# Side-chain changes in a minibinder against UPF0225 protein SSP35_14_00250

The starting design was a helical minibinder of 82 residues, set against the UPF0225 protein SSP35_14_00250 from Actinomycetes. All structures and binding outcomes described here were computed rather than measured.

Target sequence: MSRPASTYRHNRRVSKSKPKKAKKNPQTGAPHAPRRPAAVNPTAPCPCGRAEAYRDCCGACHEGRVSAPTAERLMRSRYSAFAVGDTAYLLRTWHPATRPATLDLEPAQRWTGLDILGTSGGTAFHDEGTVEFRAHYSLHGHTGSQYEHSRFVREQGEWLYVDALSGV

Starting binder sequence: DEDQNLMDLIKTVQKKAKREIKRIDDSGDKSKKAKRRKRIAKEILKRAKQLEKQFKEGTKEKDDIVEELFKFVFIIRSPAMQ

Modelled complex:
Amino acid sequence: MSRPASTYRHNRRVSKSKPKKAKKNPQTGAPHAPRRPAAVNPTAPCPCGRAEAYRDCCGACHEGRVSAPTAERLMRSRYSAFAVGDTAYLLRTWHPATRPATLDLEPAQRWTGLDILGTSGGTAFHDEGTVEFRAHYSLHGHTGSQYEHSRFVREQGEWLYVDALSGV
Amino acid sequence: DEDQNLMDLIKTVQKKAKREIKRIDDSGDKSKKAKRRKRIAKEILKRAKQLEKQFKEGTKEKDDIVEELFKFVFIIRSPAMQ
Repeated sequence: MSRPASTYRHNRRVSKSKPKKAKKNPQTGAPHAPRRPAAVNPTAPCPCGRAEAYRDCCGACHEGRVSAPTAERLMRSRYSAFAVGDTAYLLRTWHPATRPATLDLEPAQRWTGLDILGTSGGTAFHDEGTVEFRAHYSLHGHTGSQYEHSRFVREQGEWLYVDALSGV
Repeated sequence: DEDQNLMDLIKTVQKKAKREIKRIDDSGDKSKKAKRRKRIAKEILKRAKQLEKQFKEGTKEKDDIVEELFKFVFIIRSPAMQ
């Protein structure tokens, strides 16, 4: 249902400048937040299941180089953010009215797959949409999955996650 | 080690429940919704401590413990807390 509002709709702007402040970067030099895992392999398949390398898929969203063009693509980018531990991305793509004040991910929970089960609206020509999905995970050697029918809105050209219509 | 994995799962659920209680306390949210969520988190913490004891004593089937714990993970999962 409704969530506490966090701040402005500041996350609606796509910033292109994050990659620009590299100085002498033998690695990536990306200015990732301290809570972001440093072990993401940019050439590995994207966790979201699309047939692209992470850097060219959800990684581009995470770094602020592109905005997700549809609710489904936002959902995939948020799933990948859960998988790589990018809490800043999760918070900034969360609608301010429902955004939690803090987000603590379980580091032992490994997300192992994503099935998109359906969508309603959410295209480049809509301002509202839903995505129905099942995300698979392992936690301490046990496997599980999480179903959700998630609601999304686009405000000022940016798709945002609002809340779950149903989940299990 | 299967037993260590199960102990780790139990401790993880306890940790998640404690974090949810603290999040609500720190937020200052006094709504009926927040109070209900805090009560549920406290019940989960209490039950997860009981499951730890049952695991250590061997008085409950391990698969049944895992099943209960995963219901708790669902209840206090980050997206669902939205």

The binder met the target mainly through two helices. On helix 1, Asn5, Asp8, Leu9 and Thr12 gathered around target His140, while Thr12 and Lys15 reached target Glu106. On helix 3, Val66, Phe70, Phe74 and Arg77 lay along the target's strands, meeting residues that included Tyr137, His142, Gln146 and Val168. The binder's last residue, Gln82, rested against target Trp94.

Each variant was compared with the baseline, the best design up to that point.

## Around target His142 and the binder's tail

The change p.Val66Ser decreased predicted affinity. Binder Val66 on helix 3 had rested against target His142, and the serine variant could not be placed on the target with confidence. A smaller, polar side chain may have given up useful nonpolar contact, though there was no reliable structure to confirm this.

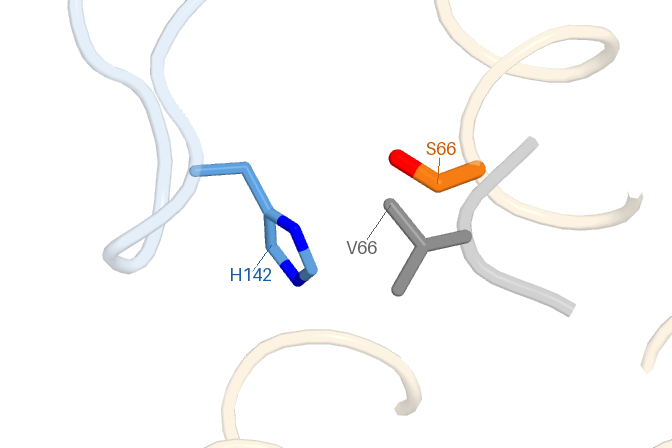
The change p.Val66Ser beside target His142, with the old side chain in gray, the new one in orange and the target in blue. The close-ups each come from a single predicted structure, whose polar contacts are dashed; the text counts only contacts that most of the models share.

With p.Gln82Arg, predicted affinity stayed about the same. The binder's terminal residue traded its contact with target Trp94 for a backbone hydrogen bond to target Glu148, and binder Lys16 came against target Glu106. The exchange brought no evident net benefit, and Gln82 stayed.

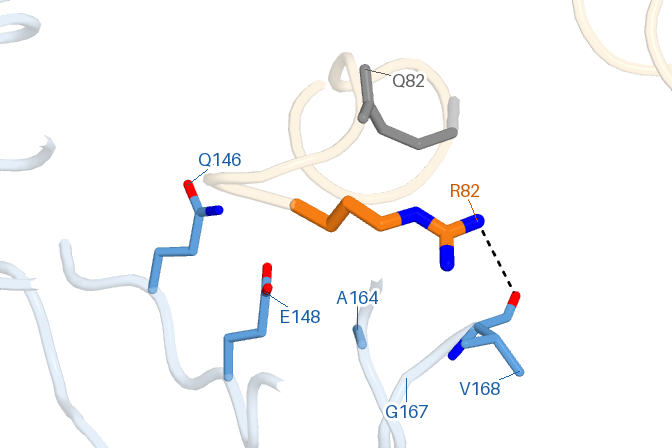
The change p.Gln82Arg near target Gln146, Glu148 and Val168, with the old binder laid onto the new pose.

Predicted affinity was essentially unchanged by p.Leu6Arg, which was not kept. Both leucine and arginine only grazed target His142 from helix 1, so this position probably contributed little. Binder Phe70 lost its contact with target Tyr137 at no apparent cost.

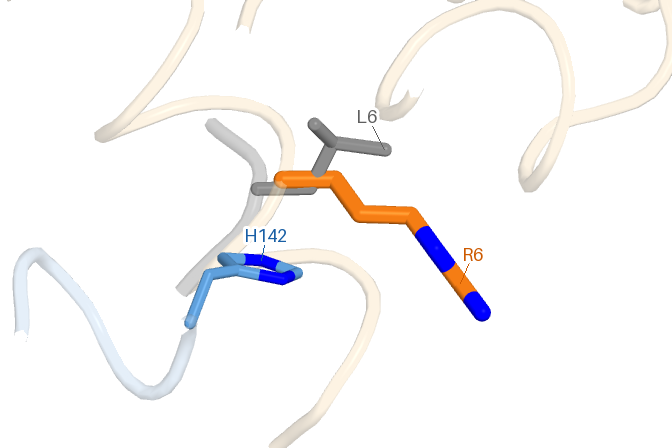
The change p.Leu6Arg, shown with target His142.

## Helix 3 and the strand around target Gln146

The change p.Phe74Asn produced a large increase in predicted affinity and entered the baseline. Phenylalanine had lain against target Gly167 and Val168. Asparagine still touched Val168, added contact with target Gln146, and formed hydrogen bonds to target Tyr137 and the backbone of Ser145. An amide can both donate and accept hydrogen bonds, so it probably satisfied polar groups that the aromatic ring could not.

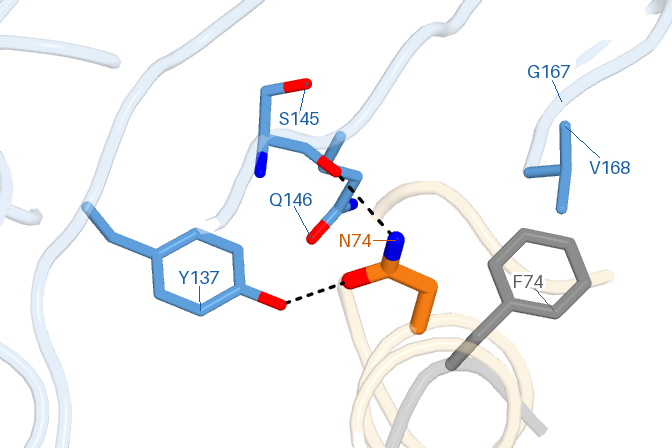
The change p.Phe74Asn among target Tyr137, Ser145, Gln146, Gly167 and Val168.

On that background, p.Arg77Asn increased predicted affinity greatly and was also carried forward. Binder Arg77 had no stable partner in the Asn74 baseline, whereas asparagine hydrogen-bonded to target Gln109 and Gln146 as the binder shifted. A short side chain loses less freedom than arginine when fixed in place, which may have added to the value of these bonds.

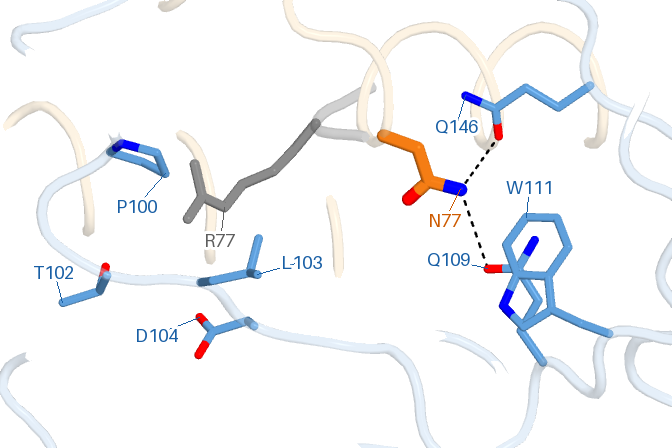
The change p.Arg77Asn, with target residues including Asp104, Gln109, Trp111 and Gln146.

Predicted affinity decreased sharply with p.Asn74Leu, so Asn74 stayed. Leucine lost the hydrogen bonds to target Tyr137 and Ser145 and only brushed Ser145, Gln146 and Val168. The binder moved, and its Asn77 lost the bond to target Gln109 while settling against Gln146. New contacts from binder Lys15 to target Glu106 and from binder Arg19 to target Asp104 did not compensate. Since leucine is close to asparagine in size, the earlier gain over phenylalanine probably came from hydrogen bonding more than from reduced bulk.

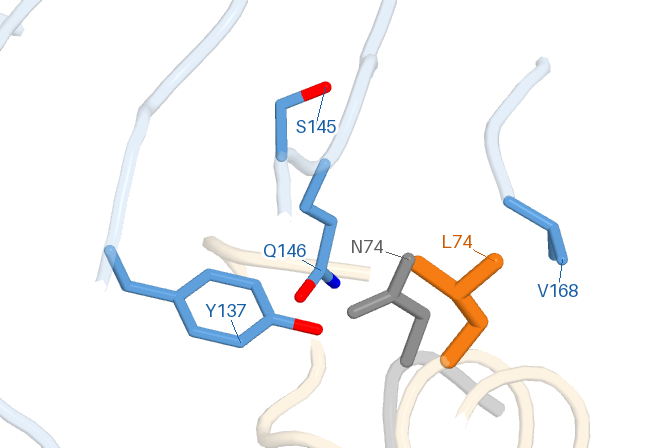
The change p.Asn74Leu beside target Tyr137, Ser145, Gln146 and Val168.

## Helices 1 and 2, the target's loops and its N-terminus

The p.Arg23Thr variant roughly matched the baseline in predicted affinity and was set aside. Either side chain on helix 1 made only glancing contact with target Thr102, suggesting a position at the rim of the interface. Binder Arg19 gained contact with target Asp104 without a clear benefit.

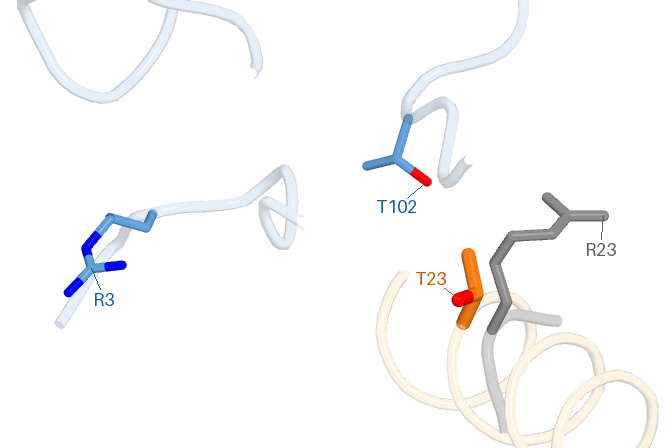
The change p.Arg23Thr, shown with target Arg3 and Thr102.

A decrease in predicted affinity followed p.Asp8Tyr, and Asp8 was retained. Both side chains lay against target His140, so the contacts did not explain the result. One possibility is that a small acidic group suited the neighboring histidine better than a bulky ring did.

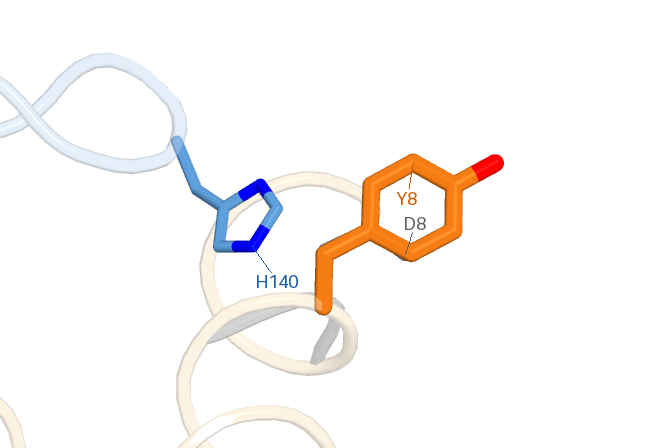
The change p.Asp8Tyr next to target His140.

On helix 2, p.Lys33Val made no appreciable difference to predicted affinity and was not adopted. Lysine had touched target Met1, while valine found no lasting partner and the binder shifted. That contact with the very end of the target chain was apparently dispensable.

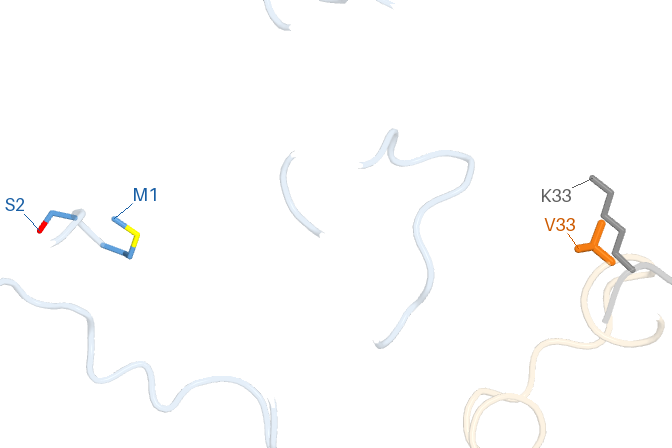
The change p.Lys33Val near target Met1 and Ser2.

Back on helix 1, predicted affinity held about level with p.Leu9Phe, and Leu9 remained. Leucine had contacted target Leu139 and His140, and phenylalanine also reached His142. However, the binder moved and its Phe70 lost contact with target Leu139, so the gain and the loss may have cancelled.

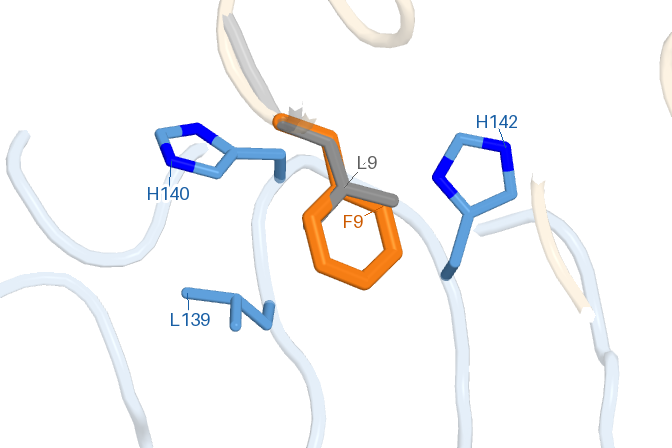
The change p.Leu9Phe beside target Leu139, His140 and His142, with the old binder laid onto the new pose.

The change p.Lys16Met increased predicted affinity and joined the baseline. Despite its complementary charge, lysine had scarcely reached target Glu106, whereas methionine settled against it. In the shifted complex, binder Leu9, Arg19 and Gln82 gained contacts with target His142, Asp104 and Trp94, respectively. A flexible nonpolar side chain can lie along the carbon atoms of a glutamate, although the benefit may also have come from the wider adjustment.

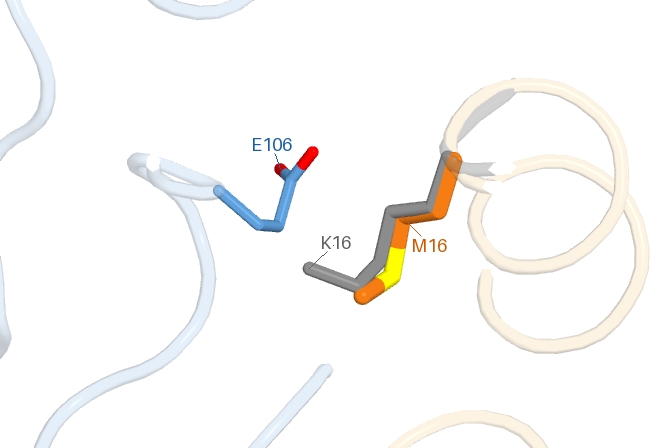
The change p.Lys16Met beside target Glu106, with the old binder laid onto the new pose.

With p.Arg19Lys, predicted affinity was much as before, and Arg19 stayed. Arginine had touched target Asp104 and formed a salt bridge with target Glu106, while lysine only skimmed Asp104. The binder also shifted, separating its Gln82 from target Trp94. The contacts did not explain why these losses cost so little, though salt bridges exposed to water are often worth less than they appear.

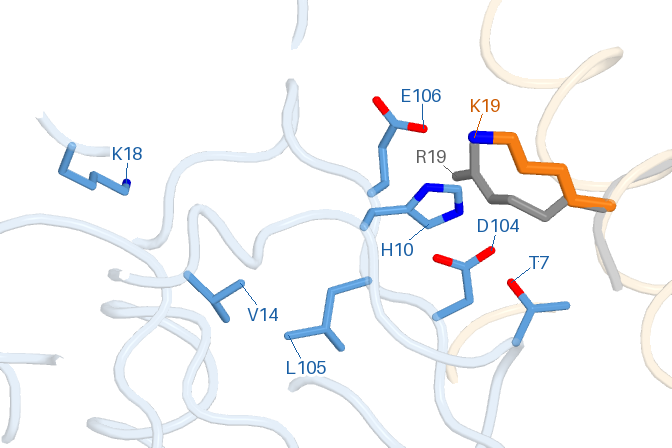
The change p.Arg19Lys, with target residues including Asp104, Leu105 and Glu106.

Predicted affinity decreased with p.Leu9His, which was dropped. Histidine kept leucine's contacts with target Leu139, His140 and His142 and added a hydrogen bond to His142. Binder Asp8 also gained a backbone hydrogen bond to target His140, but binder Thr12 lost its packing against His140 and binder Phe70 parted from target Leu139. Because phenylalanine had been tolerated at position 9, polarity was a likelier problem than ring size. The new bonds may not have repaid the cost of stripping water from histidine.

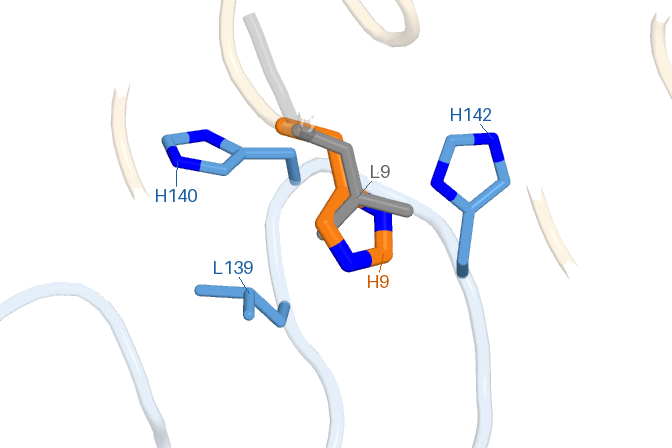
The change p.Leu9His among target Leu139, His140 and His142.

The p.Thr12Arg variant showed a large decrease in predicted affinity, so Thr12 was kept. Threonine had nestled among target Glu106, Leu139 and His140, with a hydrogen bond to His140. The arginine variant yielded no reliable model of the complex. Its long side chain plausibly could not fit the space that threonine had filled.

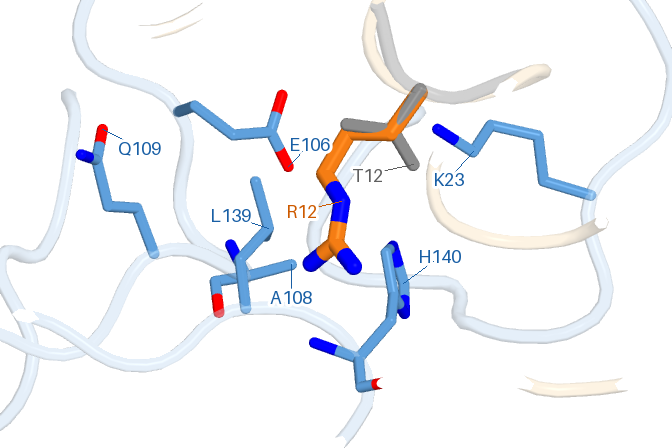
The change p.Thr12Arg near target Glu106, Leu139 and His140, with the variant laid onto the earlier design's pose.

## Along helix 3 to the C-terminus

Predicted affinity increased with p.Phe70Leu, and this variant became the baseline. Phenylalanine had spread across target Tyr137, Leu139, His142, Thr143 and Gly144, of which leucine kept only Tyr137. The binder shifted, bringing its Val73 against target Leu139. The smaller side chain may have let helix 3 seat more comfortably, even though it touched less of the target itself.

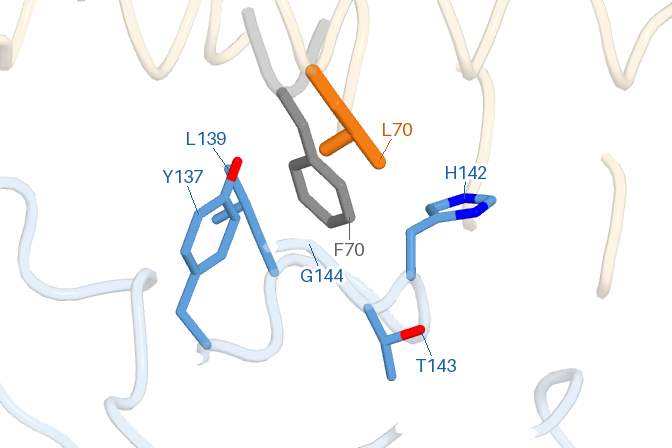
The change p.Phe70Leu beside target Tyr137, Leu139, His142, Thr143 and Gly144.

The change p.Asp63Glu left predicted affinity about where it was and was not carried forward. Although the binder moved, neither acidic side chain held a steady contact with the target, so the extra length presumably had nothing to engage.

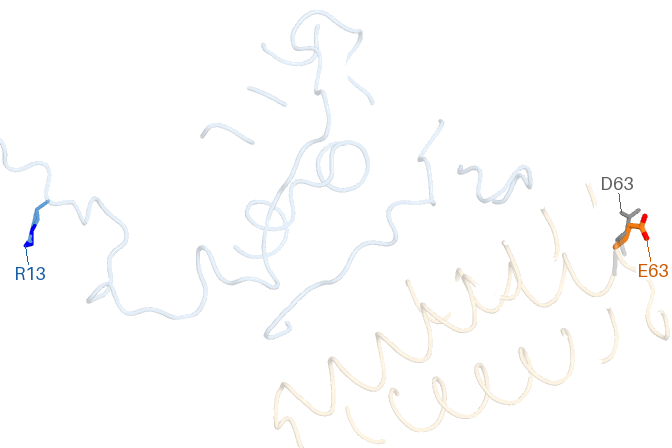
The change p.Asp63Glu, shown with target Arg13.

At the C-terminus, p.Gln82Met had no clear effect on predicted affinity, and Gln82 remained. Neither glutamine nor methionine engaged the target consistently in this background. Together with the arginine variant, this suggested that the side chain at position 82 mattered little.

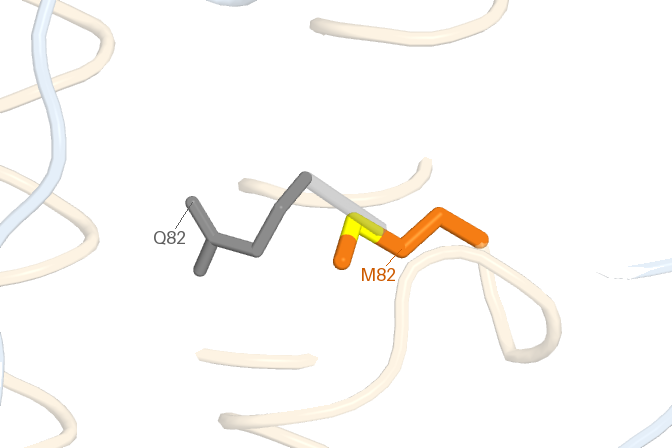
The change p.Gln82Met, with the old binder laid onto the new pose and no target residue close enough to draw.

## The interface as a whole

The best design combined p.Lys16Met, p.Phe70Leu, p.Phe74Asn and p.Arg77Asn. Its predicted affinity was far higher than that of the starting design, and its interface was modelled with confidence.

Final binder sequence: DEDQNLMDLIKTVQKMAKREIKRIDDSGDKSKKAKRRKRIAKEILKRAKQLEKQFKEGTKEKDDIVEELLKFVNIINSPAMQ

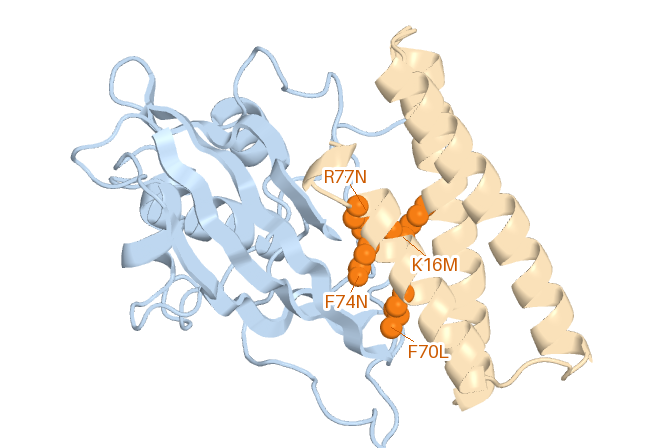
The final complex, with the target in pale blue, the binder in pale orange and the side chains that differ from the start as orange spheres.

Above all, the predictions favored short amides on helix 3: binder Asn74 to hydrogen-bond with target Tyr137 and the Ser145 backbone, and binder Asn77 to reach target Gln109. Beside these, they favored moderately sized nonpolar side chains, with binder Val66 against target His142 and binder Leu70 against target Tyr137. Binder Val73 met target Tyr137 and Leu139 but was never varied.

On helix 1, the predictions favored aspartate at position 8, a nonpolar residue at 9 and the compact threonine at 12, all around target Leu139 to His142, together with methionine at 16 against target Glu106. The changes tried at binder positions 6, 19, 23, 33, 63 and 82 made little difference. The choices to avoid, by these predictions, were hydrophobic side chains at 74, arginine at 12 or 77, serine at 66, histidine at 9, tyrosine at 8, lysine at 16 and the bulkier phenylalanine at 70.